# Swapping side chains on a minibinder for a bacterial acyl-CoA dehydrogenase

The target is an acyl-CoA dehydrogenase from a Myxococcales bacterium.

Target sequence, possibly one domain of the protein: MSSEHDISPLARRCERLADDLLIIASESPALDAPPQVVALYGKLREAVAERTGEAPLFAVPRFGAGGGGTYGELALFAGQLAEVSATHAPG

Starting minibinder: SKAKVQMLISLRVKLITLVGASTIGGAPEIARKAEDLLRRTQEDPNPSPQKVADGIKAIAREALRRKPRPKLRAQLNVLIAVVDHRMQ

Folding the sequences together gives this model.
């Protein structure tokens, strides 16, 4: 296993979630996401916030602050989260 | 009312999302239009949620006409659907 160039596993996890959610949301944007998906988004957001602080996440709300709960909304939020994570990734 | 305020907050978050997605997706003119709409909603003492929603969709549809990259295209289509659902 080569790990000498592990760049931002957190950013990759955020990107994967965003891409998966976008696939689902393209078909069912108004469908409420299951609690497990919401929790995963929340855990990843907290992990990113721990590294970046809250300032870069001003447009990546915690669930419920201004909407959220559908696949469409979570897909869009996860996309922003992935961008912030990649911008502040080490390397 | 409280419901109107919450609707406007939700729509402004969607505008900010449109700015971010358009910037990352290589559509800075679209991002500027979304920023201008956001600014106008903040300057208006009594903004109409329906007019804001219509503006978001109009900007997203213009972005779609410019044949964006596949990820931005999917994001724009999802955004339009989310706004439509919110306004029902």
């Amino acid at each position: 296993m080569s790990s000498e160039h592990d760049i931002s596993p957190l950013a990759r996890r955020c990107e994967r979630l965003a891409d998966d959610l976008l696939i689902i949301a393209s078909e069912s944007p108004a469908l409420d996401a299951p609690p497990q998906v919401v929790a995963l988004y929340g855990k990843l957001r907290e992990a990113v916030a721990e590294r970046t602080g809250e300032a870069p996440l001003f447009a990546v709300p915690r669930f419920g602050a201004g909407g959220g709960g559908t696949y469409g909304e979570l897909a869009l939020f996860a996309g922003q989260l992935a961008e912030v994570s990649a911008t502040h990734a080490p390397g | 009312s409280k419901a109107k305020v919450q609707m406007l907050i939700s729509l402004r978050v969607k505008l900010i999302t449109l700015v971010g997605a358009s910037t990352i997706g290589g559509a800075p003119e679209i991002a500027r239009k979304a920023e201008d709409l956001l600014r106008r909603t903040q300057e208006d003492p009594n903004p109409s949620p329906q007019k804001v929603a219509d503006g978001i969709k109009a900007i997203a549809r213009e972005a779609l006409r410019r044949k964006p990259r596949p990820k931005l295209r999917a994001q724009l289509n999802v955004l339009i659907a989310v706004v439509d659902h919110r306004m029902q």

All structures and binding effects described here come from computation rather than measurement.

1. The first mutant was Lys14Val, in helix 1 of the binder, where the lysine lay against the target's Glu73 and formed a salt bridge with it. The swap was predicted to strengthen binding, and the mutant became the parent sequence. Val14 had no steady contact with the target, so the contacts do not explain the gain. An exposed salt bridge can be worth little, since both charges give up some water to form it, and this one was apparently dispensable.

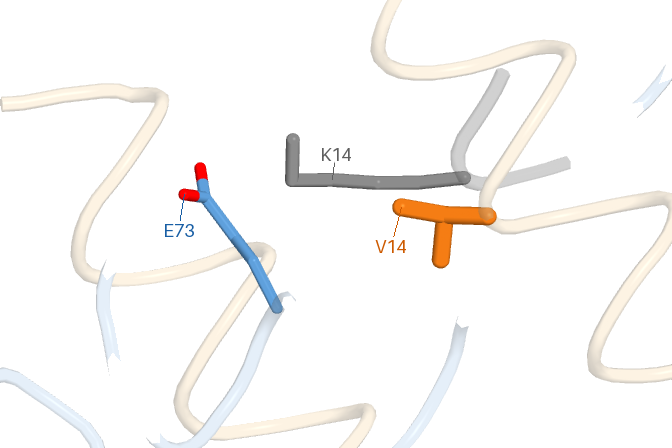
Lys14Val is shown with the target's Glu73; in the close-ups, old side chains are gray, new ones orange and target residues blue. Here and below, any dashes link polar atoms that lie close in one sampled model; a bond that most other predictions lack is treated as absent in the text.

2. Ala81Phe enlarged a residue in binder helix 4 that rested on Pro29, in a target loop. The modelled interaction got weaker, and Ala81 stayed. The phenylalanine touched both Pro29 and Ala30, but the binder's Val78 lost contact with the target's Leu22. The ring may have propped the helix away from the surface, gaining one contact at the cost of another.

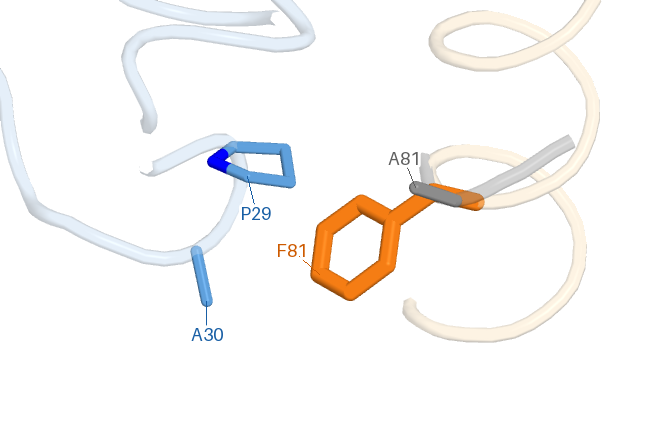
Ala81Phe is shown with the target's Pro29 and Ala30.

3. Next came Val13Ser + Gly20Phe + Asn77Lys. In helix 1, Val13 touched the target's Phe77 and Gly20 only grazed its Gln80 and Glu83, while Asn77 in helix 4 had no steady partner. The combination was predicted to be helpful, and all three swaps were carried forward. Ser13 still touched the target's Phe77, Phe20 reached Phe58 and Gln80, and Lys77 remained uninvolved. The binder's Thr17 also gained a hydrogen bond to Gln80. Better packing along helix 1 is a plausible reason, though no single swap can take the credit.

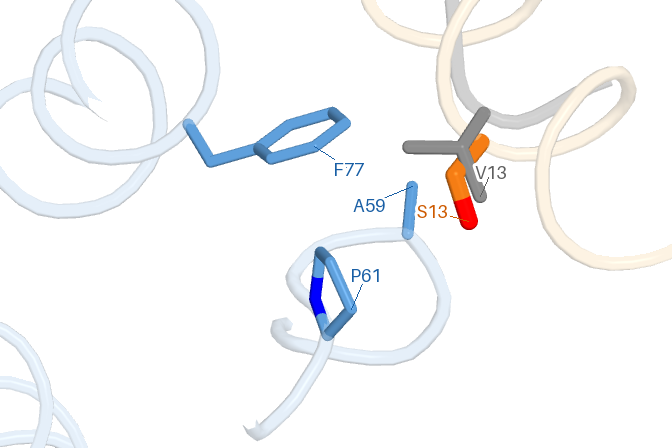
Val13Ser is shown with the target's Ala59, Pro61 and Phe77.

4. Ile16Arg + Gln75Glu + His85Glu put charges at three binder positions. Ile16 in helix 1 had leaned on the target's Phe58 and Ala59, and in helix 4, Gln75 met Leu22 and His85 met Ala30. Predicted binding weakened sharply, so the parent sequence stood. The mutant could not be placed on the target with confidence. All the former partners were nonpolar, which suggests a penalty for pressing charges against them, but the swaps were not tested separately.

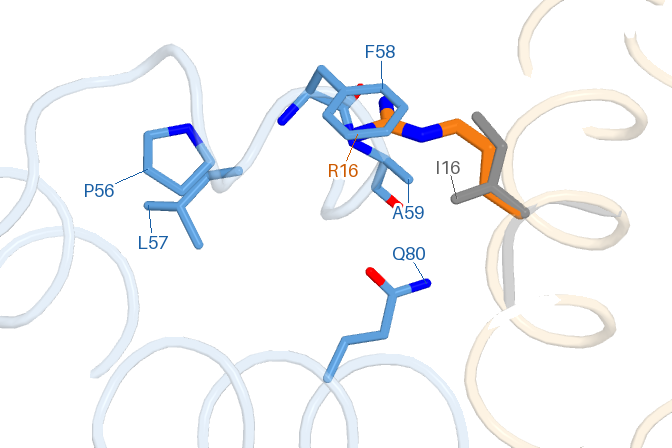
Ile16Arg, laid onto the parent's pose, is shown with the target's Pro56, Leu57, Phe58, Ala59 and Gln80.

5. Lys71Ala + Val82Ala + His85Gln altered three sites along helix 4. Lys71 formed a salt bridge with the target's Asp19, Val82 nestled against Gly72, Glu73 and Leu76, and His85 touched Ala30. Together the swaps were predicted to be very harmful, and none was kept. No reliable binding arrangement emerged. Losing a charge pair, trimming a packed side chain or changing the loop contact could each have contributed, and this mutant alone could not distinguish them.

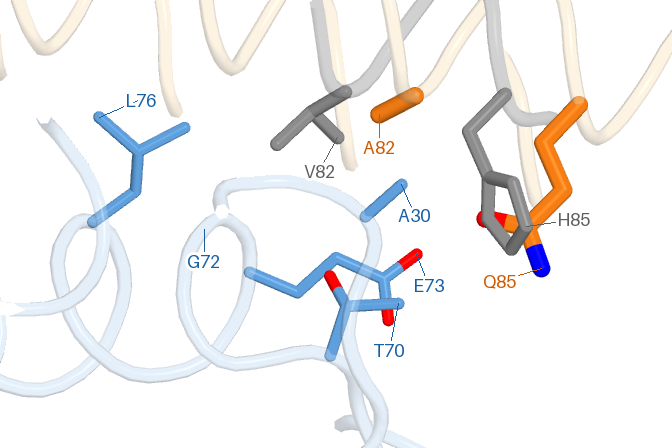
Val82Ala + His85Gln are shown with the target's Ala30, Thr70, Gly72, Glu73 and Leu76.

6. Val82Ala on its own removed two methyl groups from the binder side chain facing the target's Gly72, Glu73 and Leu76. The modelled interaction became much weaker, and valine was retained. Again the binder had no dependable placement, so this swap was enough to account for the previous result, although its companions were not thereby cleared. Glycine leaves a hollow on a helix surface, and alanine was probably too short to fill the one at Gly72.

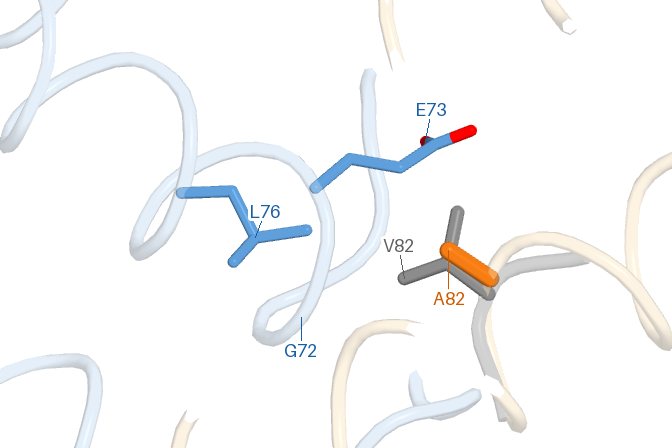
Val82Ala is shown with the target's Gly72, Glu73 and Leu76.

7. Val82Leu kept that position hydrophobic, offering Gly72, Glu73 and Leu76 a side chain one carbon larger. This was predicted to weaken binding greatly and was set aside. Leu82 touched only Glu73, and the binder's Leu79 lost its hold on the target's Leu76. Leucine branches farther from the backbone than valine, and it may have held the helices apart. Shape appeared to matter here as well as hydrophobicity.

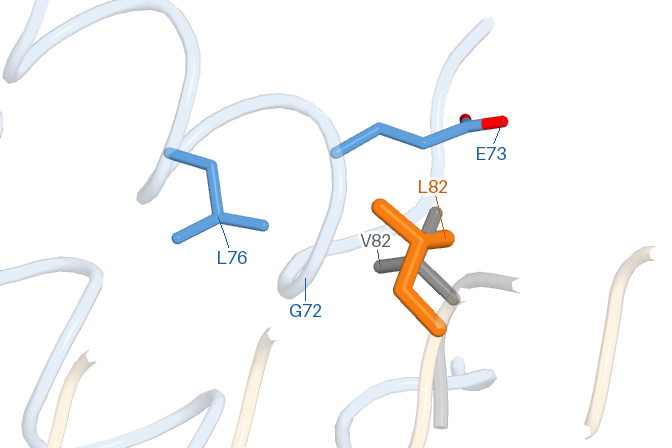
Val82Leu is shown with the target's Gly72, Glu73 and Leu76.

8. With Val82Tyr, an aromatic ring and its hydroxyl took the valine's place against the same three target residues. The result was a large drop in predicted binding, leaving the parent sequence unchanged. The mutant had no trustworthy pose from which to read contacts. A site that seemed cramped for leucine would probably have even less room for tyrosine.

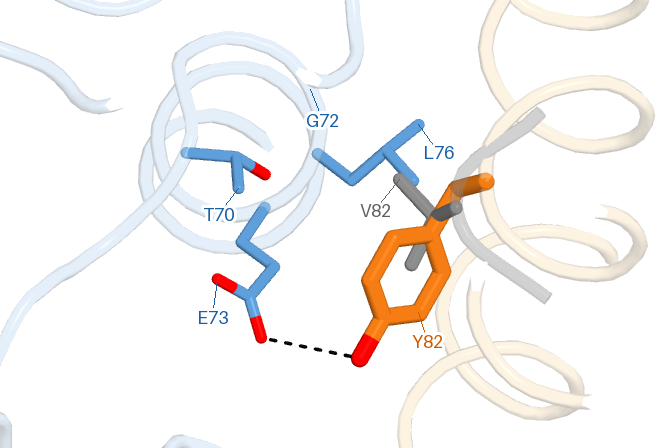
Val82Tyr is shown with the target's Thr70, Gly72, Glu73 and Leu76.

9. Leu79Lys replaced a helix 4 leucine that sat against the target's Leu76. The swap was predicted to be harmful and was dropped. Lys79 still touched Leu76, presumably through the hydrocarbon part of its side chain. Over in helix 1, Val14 picked up the target's Leu76 and Thr17 picked up its Phe77, but Thr17 lost the hydrogen bond to Gln80. That loss, or a poorer match between lysine and a greasy partner, may have outweighed the additions.

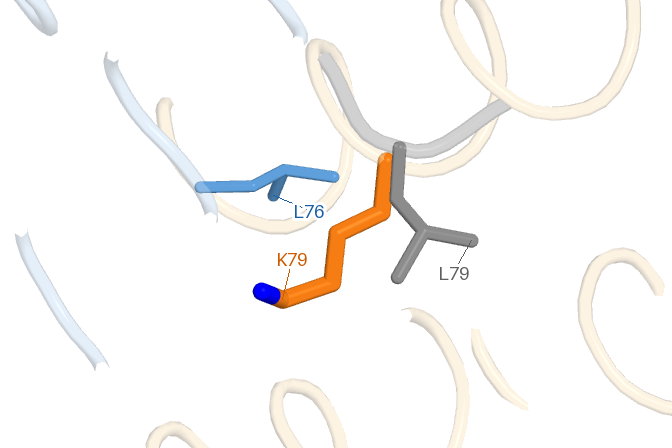
Leu79Lys is shown with the target's Leu76.

10. Val78Trp + Arg86Lys changed two more residues in helix 4. Val78 fitted among the target's Ala25, Gly72 and Leu76, and Arg86 made a salt bridge with Glu73. The modelled interaction got far weaker, and neither swap went forward. Where the binder would sit became uncertain. Crowding by tryptophan in a space that held valine seems the likelier cause, but lysine's shorter reach toward Glu73 cannot be ruled out.

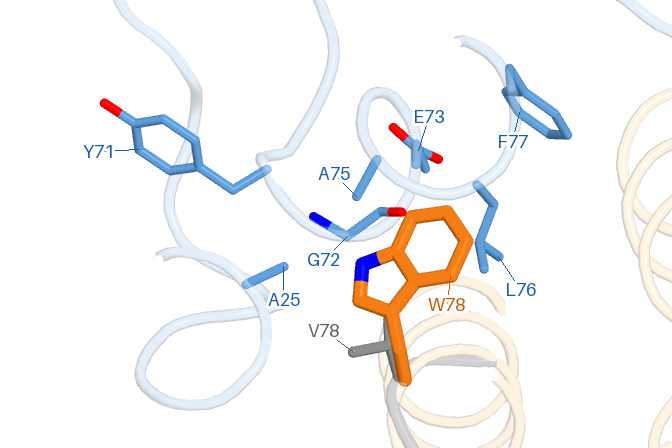
Val78Trp, laid onto the parent's pose, is shown with the target's Ala25, Tyr71, Gly72, Glu73, Ala75, Leu76 and Phe77.

11. Pro28Ala fell in binder helix 2, at a position with no steady target contact. It was predicted to strengthen binding and joined the parent sequence. The alanine stayed clear of the target too, so no direct contact accounts for the gain. Replacing proline frees the backbone and restores an amide hydrogen, which might have changed how the binder's helices settled together.

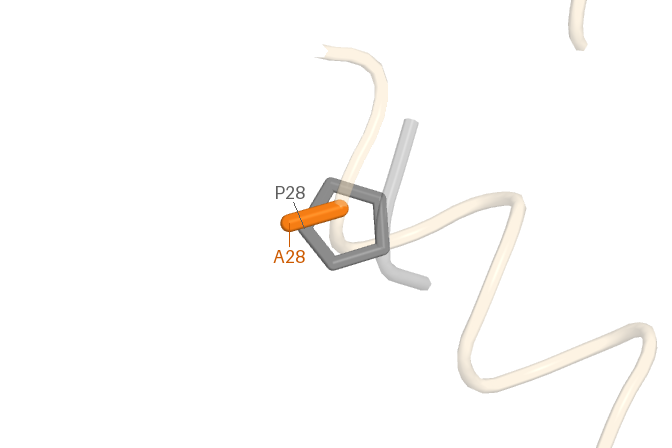
Pro28Ala is shown, with no target residue close enough to draw.

12. Val82Ser brought a small polar side chain to the binder position that met Gly72, Glu73 and Leu76. A large weakening of binding was predicted, and Val82 remained. The model found no convincing way to seat this mutant. Serine probably left the hollow underfilled, as alanine would, while also bringing a hydroxyl up against Leu76. Smaller and larger replacements had both fared badly, pointing to a close fit for valine.

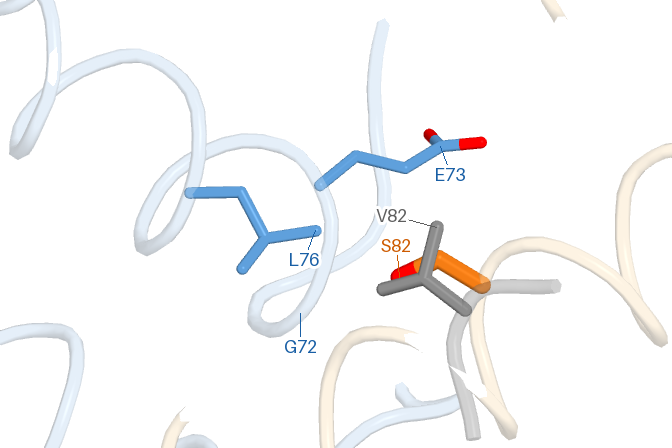
Val82Ser is shown with the target's Gly72, Glu73 and Leu76.

13. Ala21Lys put a long, positive side chain on helix 1, where the alanine had no steady contact with the target. The modelled interaction got much stronger, making this the new parent sequence. Lys21 lay along the target's Glu83 and formed a salt bridge with it, and the binder shifted its pose. Its Met7 now touched the target's Phe63 and Phe77, and Ser10 hydrogen-bonded to the backbone of Ala59. Ser13 gave up that same backbone partner, its contact with Phe77 and a hydrogen bond from its own backbone to Gln80. The gain likely reflected both the new charge pair and the reseating of helix 1.

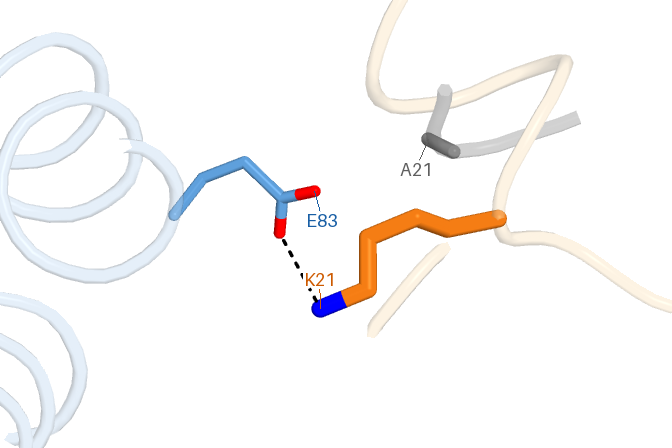
Ala21Lys is shown with the target's Glu83, with the earlier binder laid onto the mutant's pose.

14. Ser13Val restored the starting residue at a helix 1 position where serine now hydrogen-bonded to the target's Gln80. The swap was predicted to be harmless but no real help, so serine stayed. Val13 leaned on the target's Phe58 and Ala59 instead. A polar contact seems to have been traded for nonpolar packing of similar value.

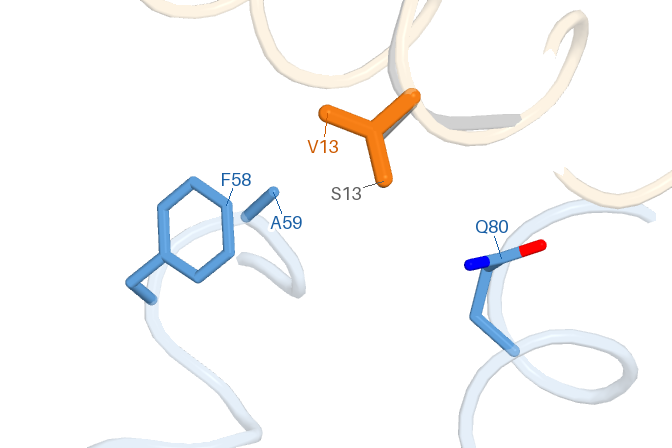
Ser13Val is shown with the target's Phe58, Ala59 and Gln80.

15. Leu11Tyr changed a helix 1 residue that rested against the target's Phe77. Predicted binding was about the same, and the parent sequence kept its leucine. Tyr11 held on to Phe77 while also touching Glu73 and hydrogen-bonding to it. Elsewhere, the binder's Val82 gained Pro29 but lost Leu76, and Ser13 lost its hydrogen bond to Gln80. The gains and losses appear to have cancelled.

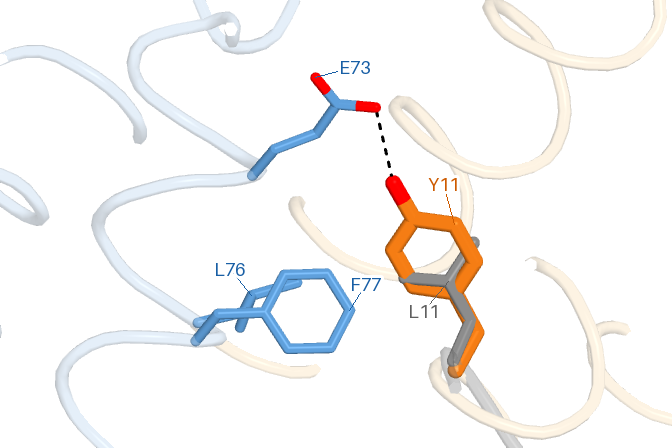
Leu11Tyr is shown with the target's Glu73, Leu76 and Phe77.

16. Arg12Asp + Phe20Lys involved two helix 1 residues, neither of which had a steady target contact in the current pose. The pair was predicted to be helpful, and both swaps were kept. Neither new side chain engaged the target, leaving the gain unexplained by contacts. Exchanging an idle hydrophobic ring for lysine may have suited the binder's surface, or the rearranged charges may have mattered, but the two effects were not separated.

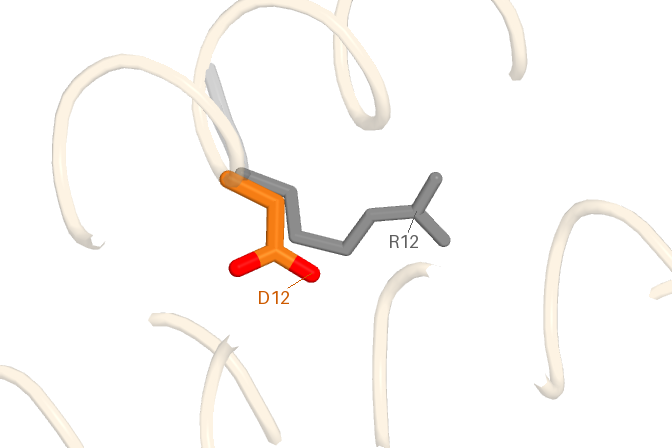
Arg12Asp is shown, with no target residue close enough to draw.

That last mutant was the best design overall, with a confidently modelled interface and much stronger predicted binding than the start. Relative to the starting sequence, it carried Arg12Asp + Val13Ser + Lys14Val + Gly20Lys + Ala21Lys + Pro28Ala + Asn77Lys.

Final sequence: SKAKVQMLISLDSVLITLVKKSTIGGAAEIARKAEDLLRRTQEDPNPSPQKVADGIKAIAREALRRKPRPKLRAQLKVLIAVVDHRMQ

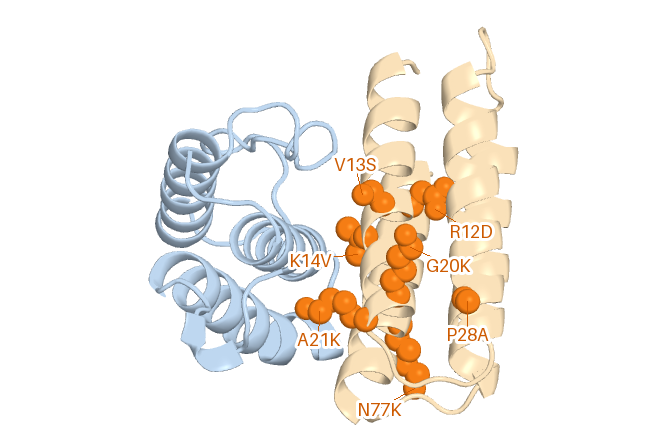
The whole final complex is shown with the target in pale blue, the binder in pale orange and the side chains that differ from the start as orange spheres.

The predictions favor a binder that grips this target with helices 1 and 4. On helix 4, they favor compact nonpolar residues: above all Val82 against the target's Gly72, Glu73 and Leu76, along with Val78 beside it, Leu79 on Leu76 and a small Ala81 at Pro29. Around that core, the final model placed Ala74 and Gln75 on the target's Leu22 and His85 on Ala30, with Lys71 pairing with Glu15 and Asp19, and Arg86 with Glu73.

On helix 1, the predictions favor hydrophobic Met7, Leu11 and Val14 around the target's Phe77, small hydroxyl side chains at 10 and 17 for the Ala59 backbone and Gln80, and a lysine at 21 to reach Glu83. There was latitude for serine or valine at 13, and leucine or tyrosine at 11. The predictions argue against resizing Val82, adding a ring at 81 or putting lysine at 79. On the less direct evidence of combined swaps, they also discourage bulk at 78 and new charges facing the target's nonpolar patches.